How does a binder grip a surface where greasy side chains lie among charged ones? Covering nonpolar groups releases water, but covering a charge is costly unless it finds a partner. This is the problem a nanobody faces on Peptidase M20 from unclassified candidate division NC10. All structures and binding effects here are model predictions, and experiments might show otherwise.

The target, possibly a single domain of the protein: MSRESYMTLLRTADPRIAELLDQGFEFVTNAFRSGQAPRGVPARDCDQMAARLRREGWEVELAPAYDERGKALPQMASLWRRPSA

The starting nanobody: DVQLVESGGGLVQPGGSLRLSCAASGRTSSVVAMGWFRQAPGKEREFIGAILSFFGARYYAVSEKGRFTISRDNSKNTLYLQMNSLRPEDTAVYYCAAARALFGSTSPANYKYWGQGTLVTVSS

Here is the predicted structure of the unmutated complex.
Amino acid sequence: MSRESYMTLLRTADPRIAELLDQGFEFVTNAFRSGQAPRGVPARDCDQMAARLRREGWEVELAPAYDERGKALPQMASLWRRPSA
Amino acid sequence: DVQLVESGGGLVQPGGSLRLSCAASGRTSSVVAMGWFRQAPGKEREFIGAILSFFGARYYAVSEKGRFTISRDNSKNTLYLQMNSLRPEDTAVYYCAAARALFGSTSPANYKYWGQGTLVTVSS
């Protein structure tokens, strides 16, 4: 599945994601919600990643995560960032 | 707004070793992964491996039995590819690439920024 097809799917699947896209946010990745990451998995914790991006000067929002078929992934969140001017 | 420059390619004998470098510059804070690809004549670009900028986790290495190793200098925006036990089949143009987002794919389409490539020729 292409990135463009996935963004179209996400926009259709979730009004909050549609709003983020309209506000100029771009998708970064899906990551585990705090406390949901499997033990021993390298830190793909959404809060840690968001904090790092914010320290680097990005605006960051979290939204629900979905797979390539549009099924919700409740143990994960999607990370979104807005480009700096 | 991210520039990638590969270096270290050249002619090497079978069984030899070579280390490629990729220097990144520009708005590198937008980069979430850096990786290596190669393209032999008449073939598609092939994923070798990548390092995530978050926590330095490696995503893939292409070589069976670990002949190739990807690393990064944490004090610089420089990615390395160490190639050992080279074979004539490794002859290709080697590309450094950088991604702004991870969709969980090794496809070249997920990488927005590309270097010019560096030629590696493995021949007697």

Residues are numbered sequentially along each chain, not by an antibody scheme. Each mutant is made from the working design, the best so far, beginning with this nanobody.

## Mutant 1: S53Y and A101L

Q: Does S53Y in CDR2, with A101L in CDR3, improve predicted binding?

A: No, it is a step backward. In the working design, S53 makes a backbone hydrogen bond with target R52, and A101 rests against target F27 and V28. Larger side chains may crowd these spots, but the mutant cannot be placed reliably, and neither mutation can be singled out.

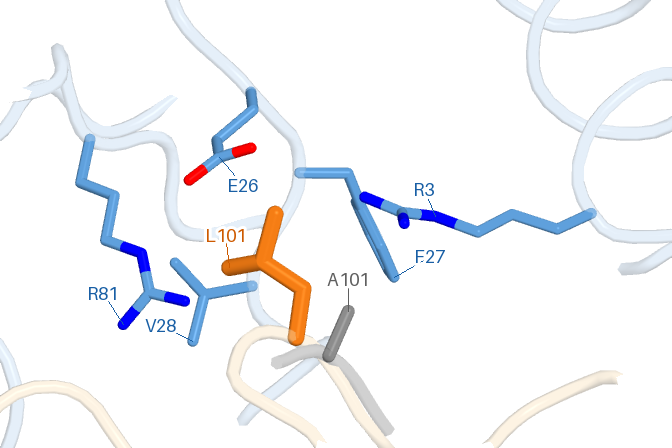
A101L overlaid on the working design's pose, with the old side chain gray, the new one orange, and target R3, E26, F27, V28 and R81 blue. The close-ups each come from a single predicted structure, whose polar contacts are dashed; some don't hold up in repeat predictions, and the text doesn't count them.

## Mutant 2: A57W

Q: Compare the CDR2 mutant A57W with the working design: which is predicted to bind more tightly?

A: The working design. Its A57 methyl group touches target P42. Tryptophan may be too bulky there, though no dependable pose is available to confirm this.

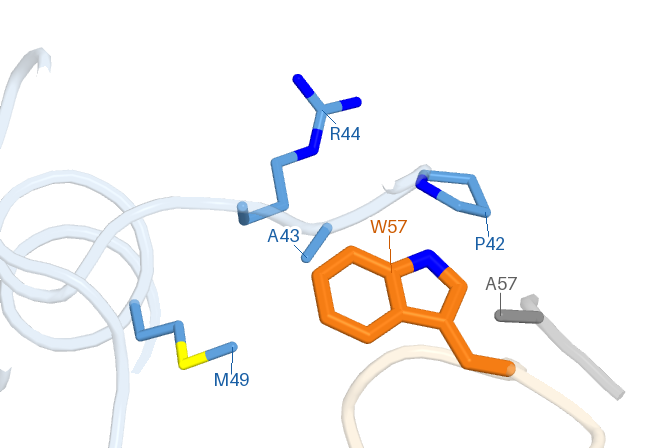
A57W with target P42, A43, R44 and M49.

## Mutant 3: S30F

Q: Consider S30F in CDR1. Does it raise, lower or preserve predicted binding?

A: It preserves it. Like serine, phenylalanine lies against target W58 and makes a backbone hydrogen bond with target R81. Elsewhere, binder Y59 gains a hydrogen bond to target R44 and binder F103 meets target F27, without evident benefit. S30 stays.

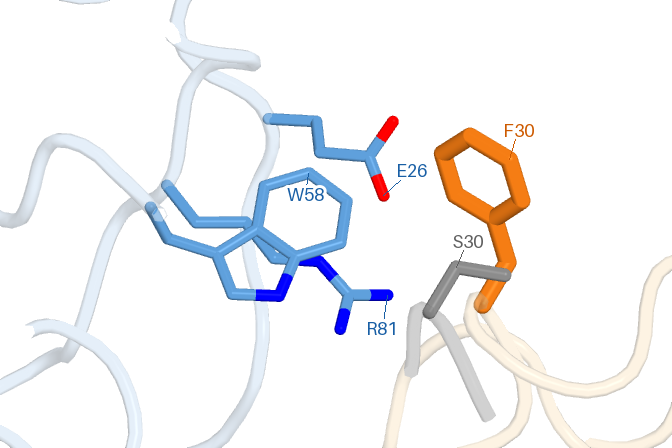
S30F with target E26, W58 and R81.

## Mutant 4: F55L and A101G

Q: Would you expect F55L in CDR2, with A101G in CDR3, to push affinity up or down?

A: Down, by prediction. Binder F55 covers target A43 and M49, while A101 touches target F27 and V28. Both mutations trim nonpolar surface, a plausible cost, but their effects are inseparable and the new pose is uncertain.

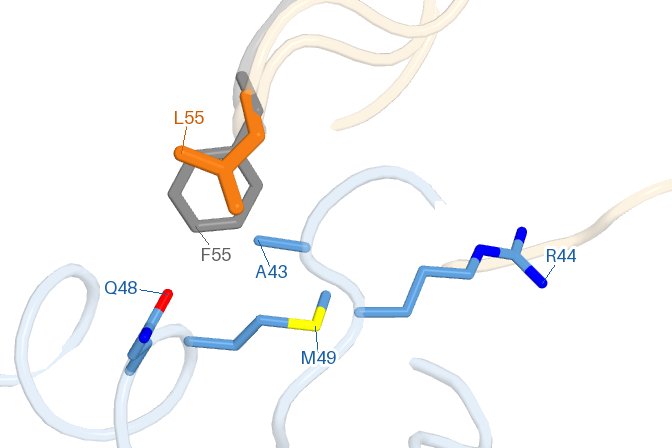
F55L overlaid on the working design's pose, with target A43, R44, Q48 and M49.

## Mutant 5: S53T

Q: Is the CDR2 mutant S53T a predicted improvement over the working design?

A: Yes, an improvement. Threonine keeps the backbone hydrogen bond with target R52, and neighboring binder F54 now forms one too. Binder F103 also reaches target S2. The branched side chain may steady the loop while adding little bulk. S53T is carried forward.

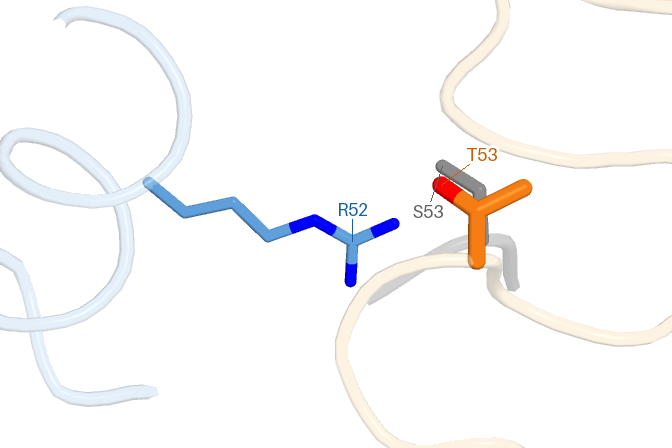
S53T with target R52.

## Mutant 6: F54S

Q: Which is modelled to bind more tightly, the CDR2 mutant F54S or the working design?

A: The working design, by a wide margin. Its F54 ring nestles against M49, R52 and L53 on a target helix. The mutant has no trustworthy pose, but small, polar serine presumably cannot replace that broad hydrophobic contact.

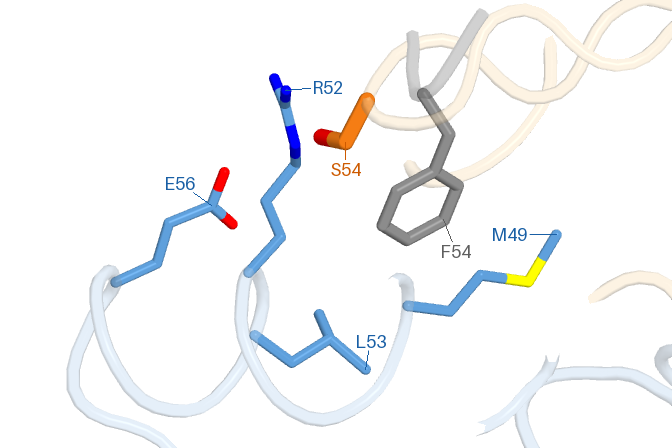
F54S with target M49, R52, L53 and E56.

## Mutant 7: L52D and R58T

Q: Consider L52D with R58T, both in CDR2. Do they raise, lower or preserve predicted binding?

A: They raise it greatly. Binder L52 merely leans on target R44, whereas aspartate forms a salt bridge with it. Binder position 58 has no lasting contact before or after. Elsewhere, binder F54 gains contact with target V28, and binder L102 loses its backbone hydrogen bond to target T29. Charge pairing is the likeliest explanation, though removing an arginine may also help against this arginine-rich site, and neither mutation is tested alone. Both are carried forward.

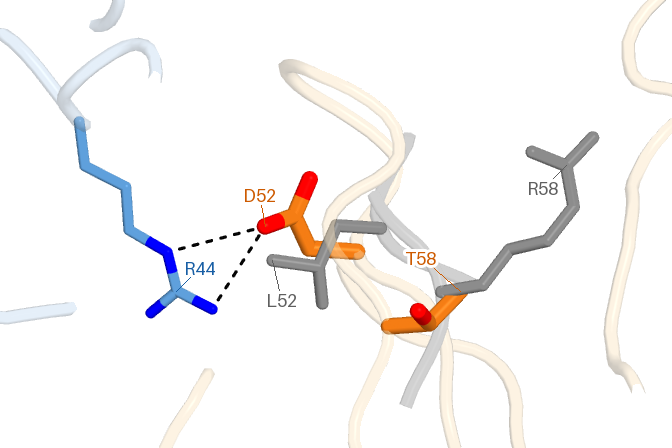
L52D and R58T with target R44.

## Mutant 8: R100Y

Q: In your view, does R100Y in CDR3 push affinity up or down?

A: Sharply down, the model predicts. Tyrosine keeps the backbone hydrogen bond with target R81 but gives up the salt bridge to target E26, and binder F54 loses touch with target V28. Pairing with E26 apparently outweighs any repulsion between binder R100 and nearby target R81.

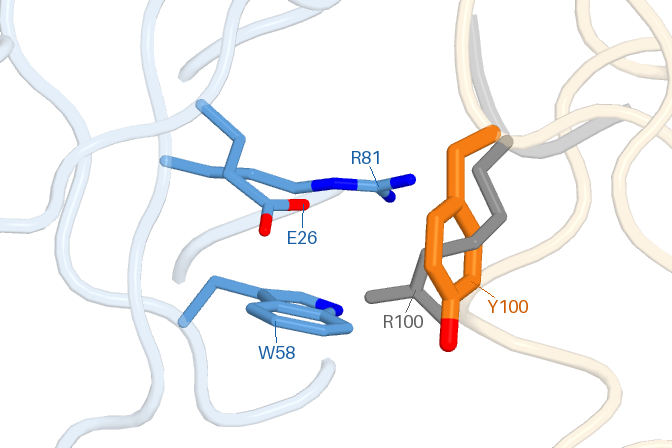
R100Y with target E26, W58 and R81.

## Mutant 9: F54Q and N110Q

Q: Does F54Q in CDR2, with N110Q in CDR3, improve computed binding?

A: No, it is a long step backward. Binder F54 spans target V28, M49, R52 and L53, while N110 only grazes target R3. The mutant's pose is unresolved. Given F54S, losing the ring is probably the main cost, although N110Q may contribute.

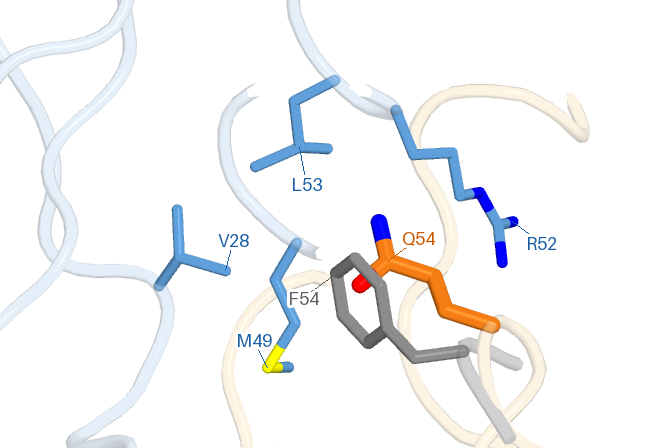
F54Q overlaid on the working design's pose, with target V28, M49, R52 and L53.

## Mutant 10: K112D

Q: Compare the CDR3 mutant K112D with the working design: which has the higher predicted affinity?

A: The mutant. Lysine has no stable partner on the target, but aspartate forms a salt bridge with target R3, plausibly turning repulsion into attraction. Binder A101 also meets target R3, binder F103 meets target F27, and binder L102 regains its backbone hydrogen bond with target T29. K112D is carried forward.

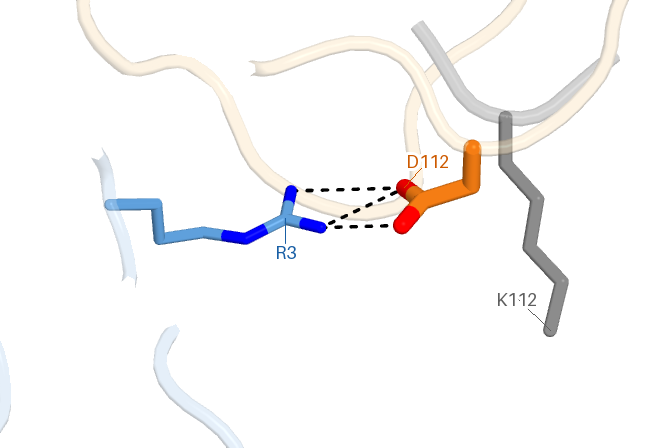
K112D with target R3.

## Mutant 11: L102I

Q: Consider L102I in CDR3. Does it raise, lower or preserve modelled binding?

A: It preserves it. Both isomers pair backbone to backbone with target V28 and rest on target T29, which seems to suffice. The hydrogen bond to T29 disappears at no clear cost, as do binder Y59's bond to target R44 and binder F103's contact with target F27. L102 stays.

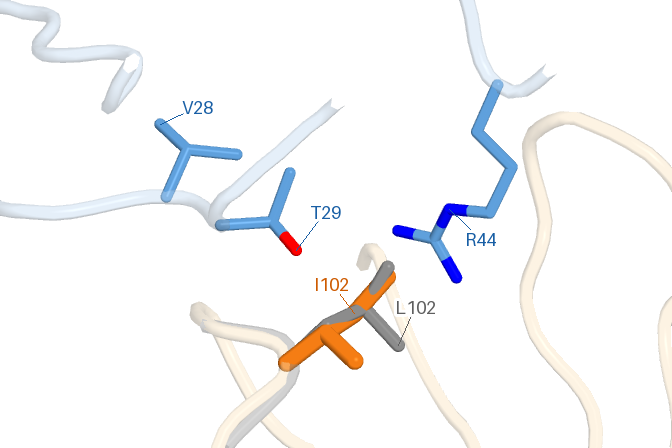
L102I with target V28, T29 and R44.

## Mutant 12: A101V

Q: Which way do you think A101V in CDR3 moves affinity?

A: Down, in the prediction. Alanine fits against target R3, F27 and V28, and valine, although larger, loses V28. Binder F54 also loses its backbone hydrogen bond with target R52, while binder N110 gains one with target R3. The extra methyl groups may wedge the loop away from the target strand.

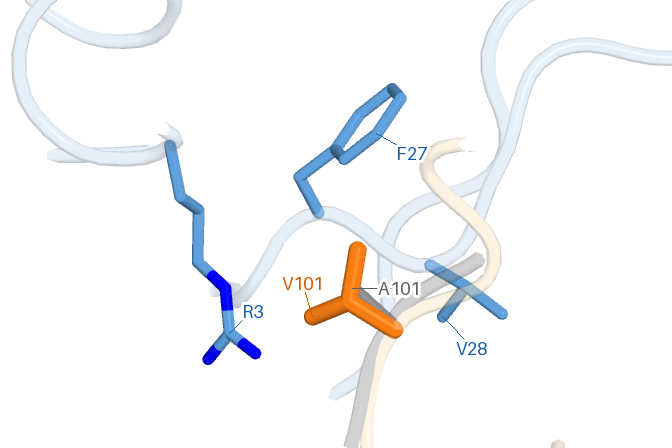
A101V with target R3, F27 and V28.

## Mutant 13: A99G

Q: Is the CDR3 mutant A99G an improvement in predicted binding?

A: No, it is on par. Alanine only brushes target R3, and glycine makes no persistent contact, so there seems little to lose. Binder V32 gains contact with target V28, while binder Y59 loses its hydrogen bond to target R44. A99 stays.

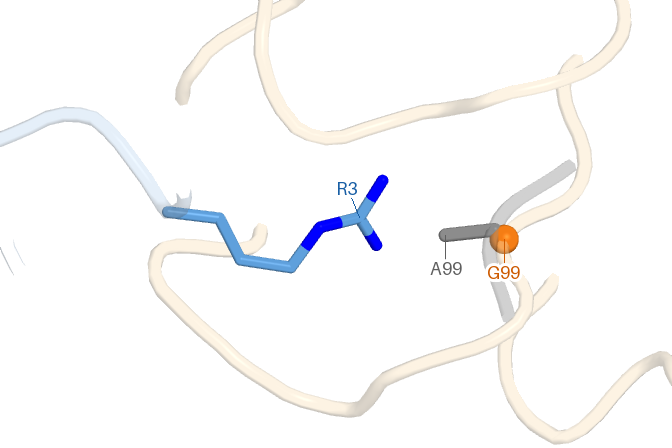
A99G with target R3.

## Mutant 14: Y59F and L102F

Q: Which is predicted to bind more tightly, the working design or a mutant with Y59F in CDR2 and L102F in CDR3?

A: The working design. Without its hydroxyl, binder position 59 cannot hydrogen-bond to target R44. F102 keeps the backbone bonds with target V28 and T29, but its side chain lies on target R44 instead of T29. Binder F54 loses its bond to target R52, while binder V32 and N110 gain contacts with target V28 and R3, respectively. The Y59 bond also vanishes in neutral mutants, so suspicion leans toward L102F, without proof.

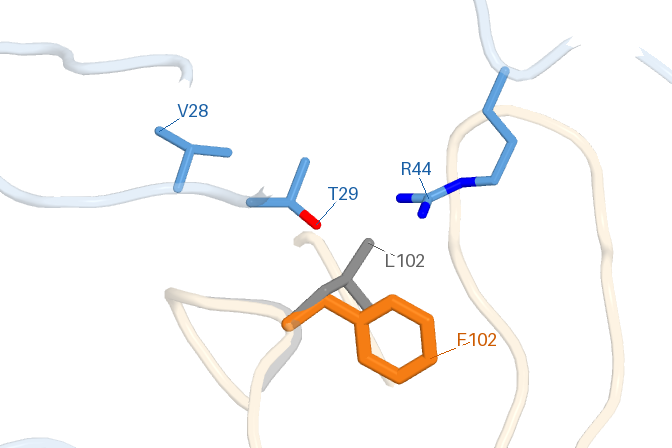
L102F with target V28, T29 and R44.

## Mutant 15: S30W and D112M

Q: Consider S30W in CDR1 with D112M in CDR3. Is predicted binding raised, lowered or preserved?

A: It is greatly lowered. Tryptophan keeps serine's contacts and spreads onto target R81 and P83. Methionine, however, only skims target R3, where aspartate makes a salt bridge. Binder A101 also loses R3, and binder Y59 its bond to target R44. The missing charge pair probably dominates, consistent with K112D, though S30W is not tested alone.

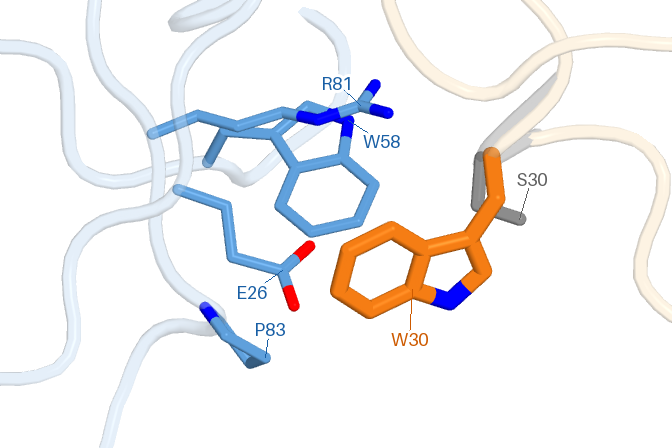
S30W with target E26, W58, R81 and P83.

## Mutant 16: R100Q and F103Y

Q: Would you say R100Q with F103Y, both in CDR3, pushes affinity up or down?

A: Down, as computed. Glutamine retains the backbone bond with target R81 but loses the salt bridge to target E26. Binder F103 sits among target M1, S2, R3, Y6, F27 and E68. Tyrosine stays against R3, Y6 and F27 and hydrogen-bonds to E68 and the M1 backbone. The lost bridge echoes R100Y and may explain the decline, leaving the effect of F103Y unknown.

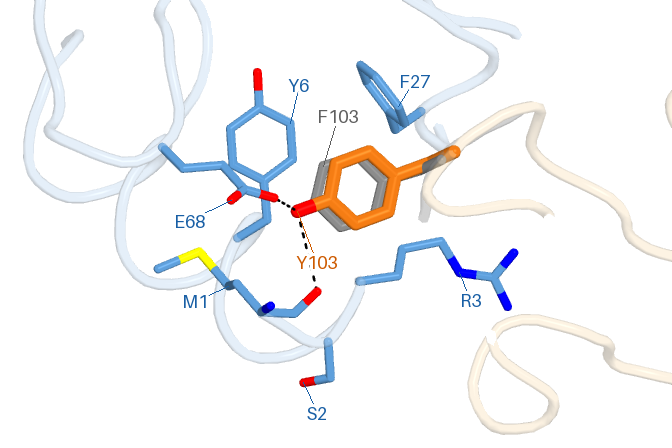
F103Y with target M1, S2, R3, Y6, F27 and E68.

## Mutant 17: L102Q

Q: Does L102Q in CDR3 improve on the working design's predicted binding?

A: No, it is a step backward. Glutamine keeps the backbone bonds with target V28 and T29 but loses leucine's snug contact with T29. Binder N110 gains a bond to target R3, and binder Y59 loses its bond to target R44. Together with the isoleucine and phenylalanine mutants, this suggests that an aliphatic side chain resting on T29 matters.

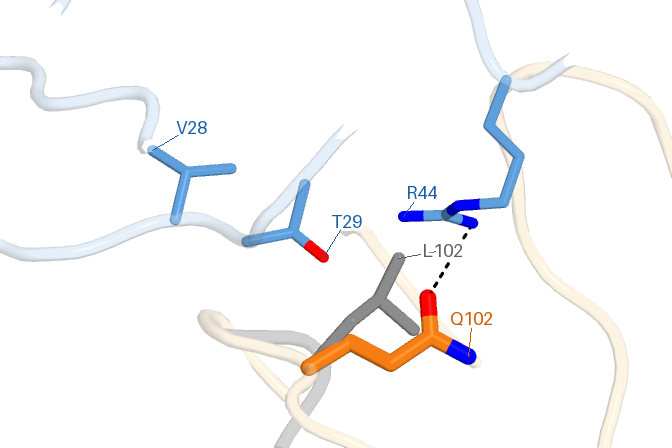
L102Q with target V28, T29 and R44.

## What the target asks of a binder

The best design overall is mutant 10, which carries L52D, S53T, R58T and K112D. It has a confidently modelled interface and is predicted to bind far better than the start.

Its sequence: DVQLVESGGGLVQPGGSLRLSCAASGRTSSVVAMGWFRQAPGKEREFIGAIDTFFGATYYAVSEKGRFTISRDNSKNTLYLQMNSLRPEDTAVYYCAAARALFGSTSPANYDYWGQGTLVTVSS

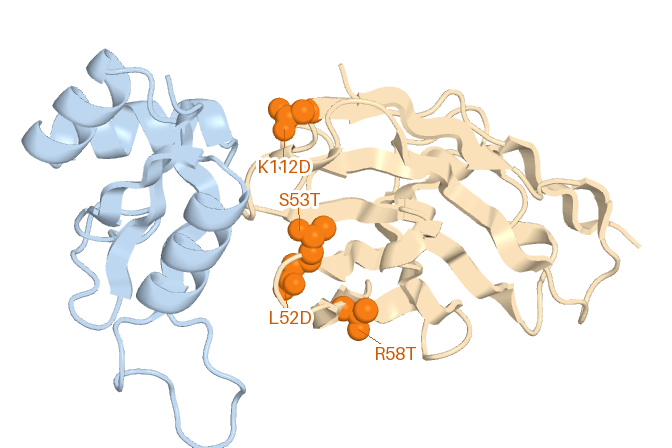
The whole final complex, with the target pale blue, the binder pale orange and side chains that differ from the start as orange spheres.

The predictions favor complementary charges: binder aspartates at 52 and 112 facing target R44 and R3, and a binder arginine at 100 facing target E26. They also favor close nonpolar fits, with phenylalanine at binder position 54 on the target helix, alanine at 101 against the target strand, and leucine or isoleucine at 102 on target T29. Threonine is preferred at binder position 53. Binder F55 and F103 supply further aromatic contact, although neither is varied alone.

The predictions disfavor breaking those salt bridges, putting polar side chains at binder positions 54 or 102, and adding bulk at 57 or 101. Extra contacts alone, such as those that accompany S30F, need not bring tighter predicted binding.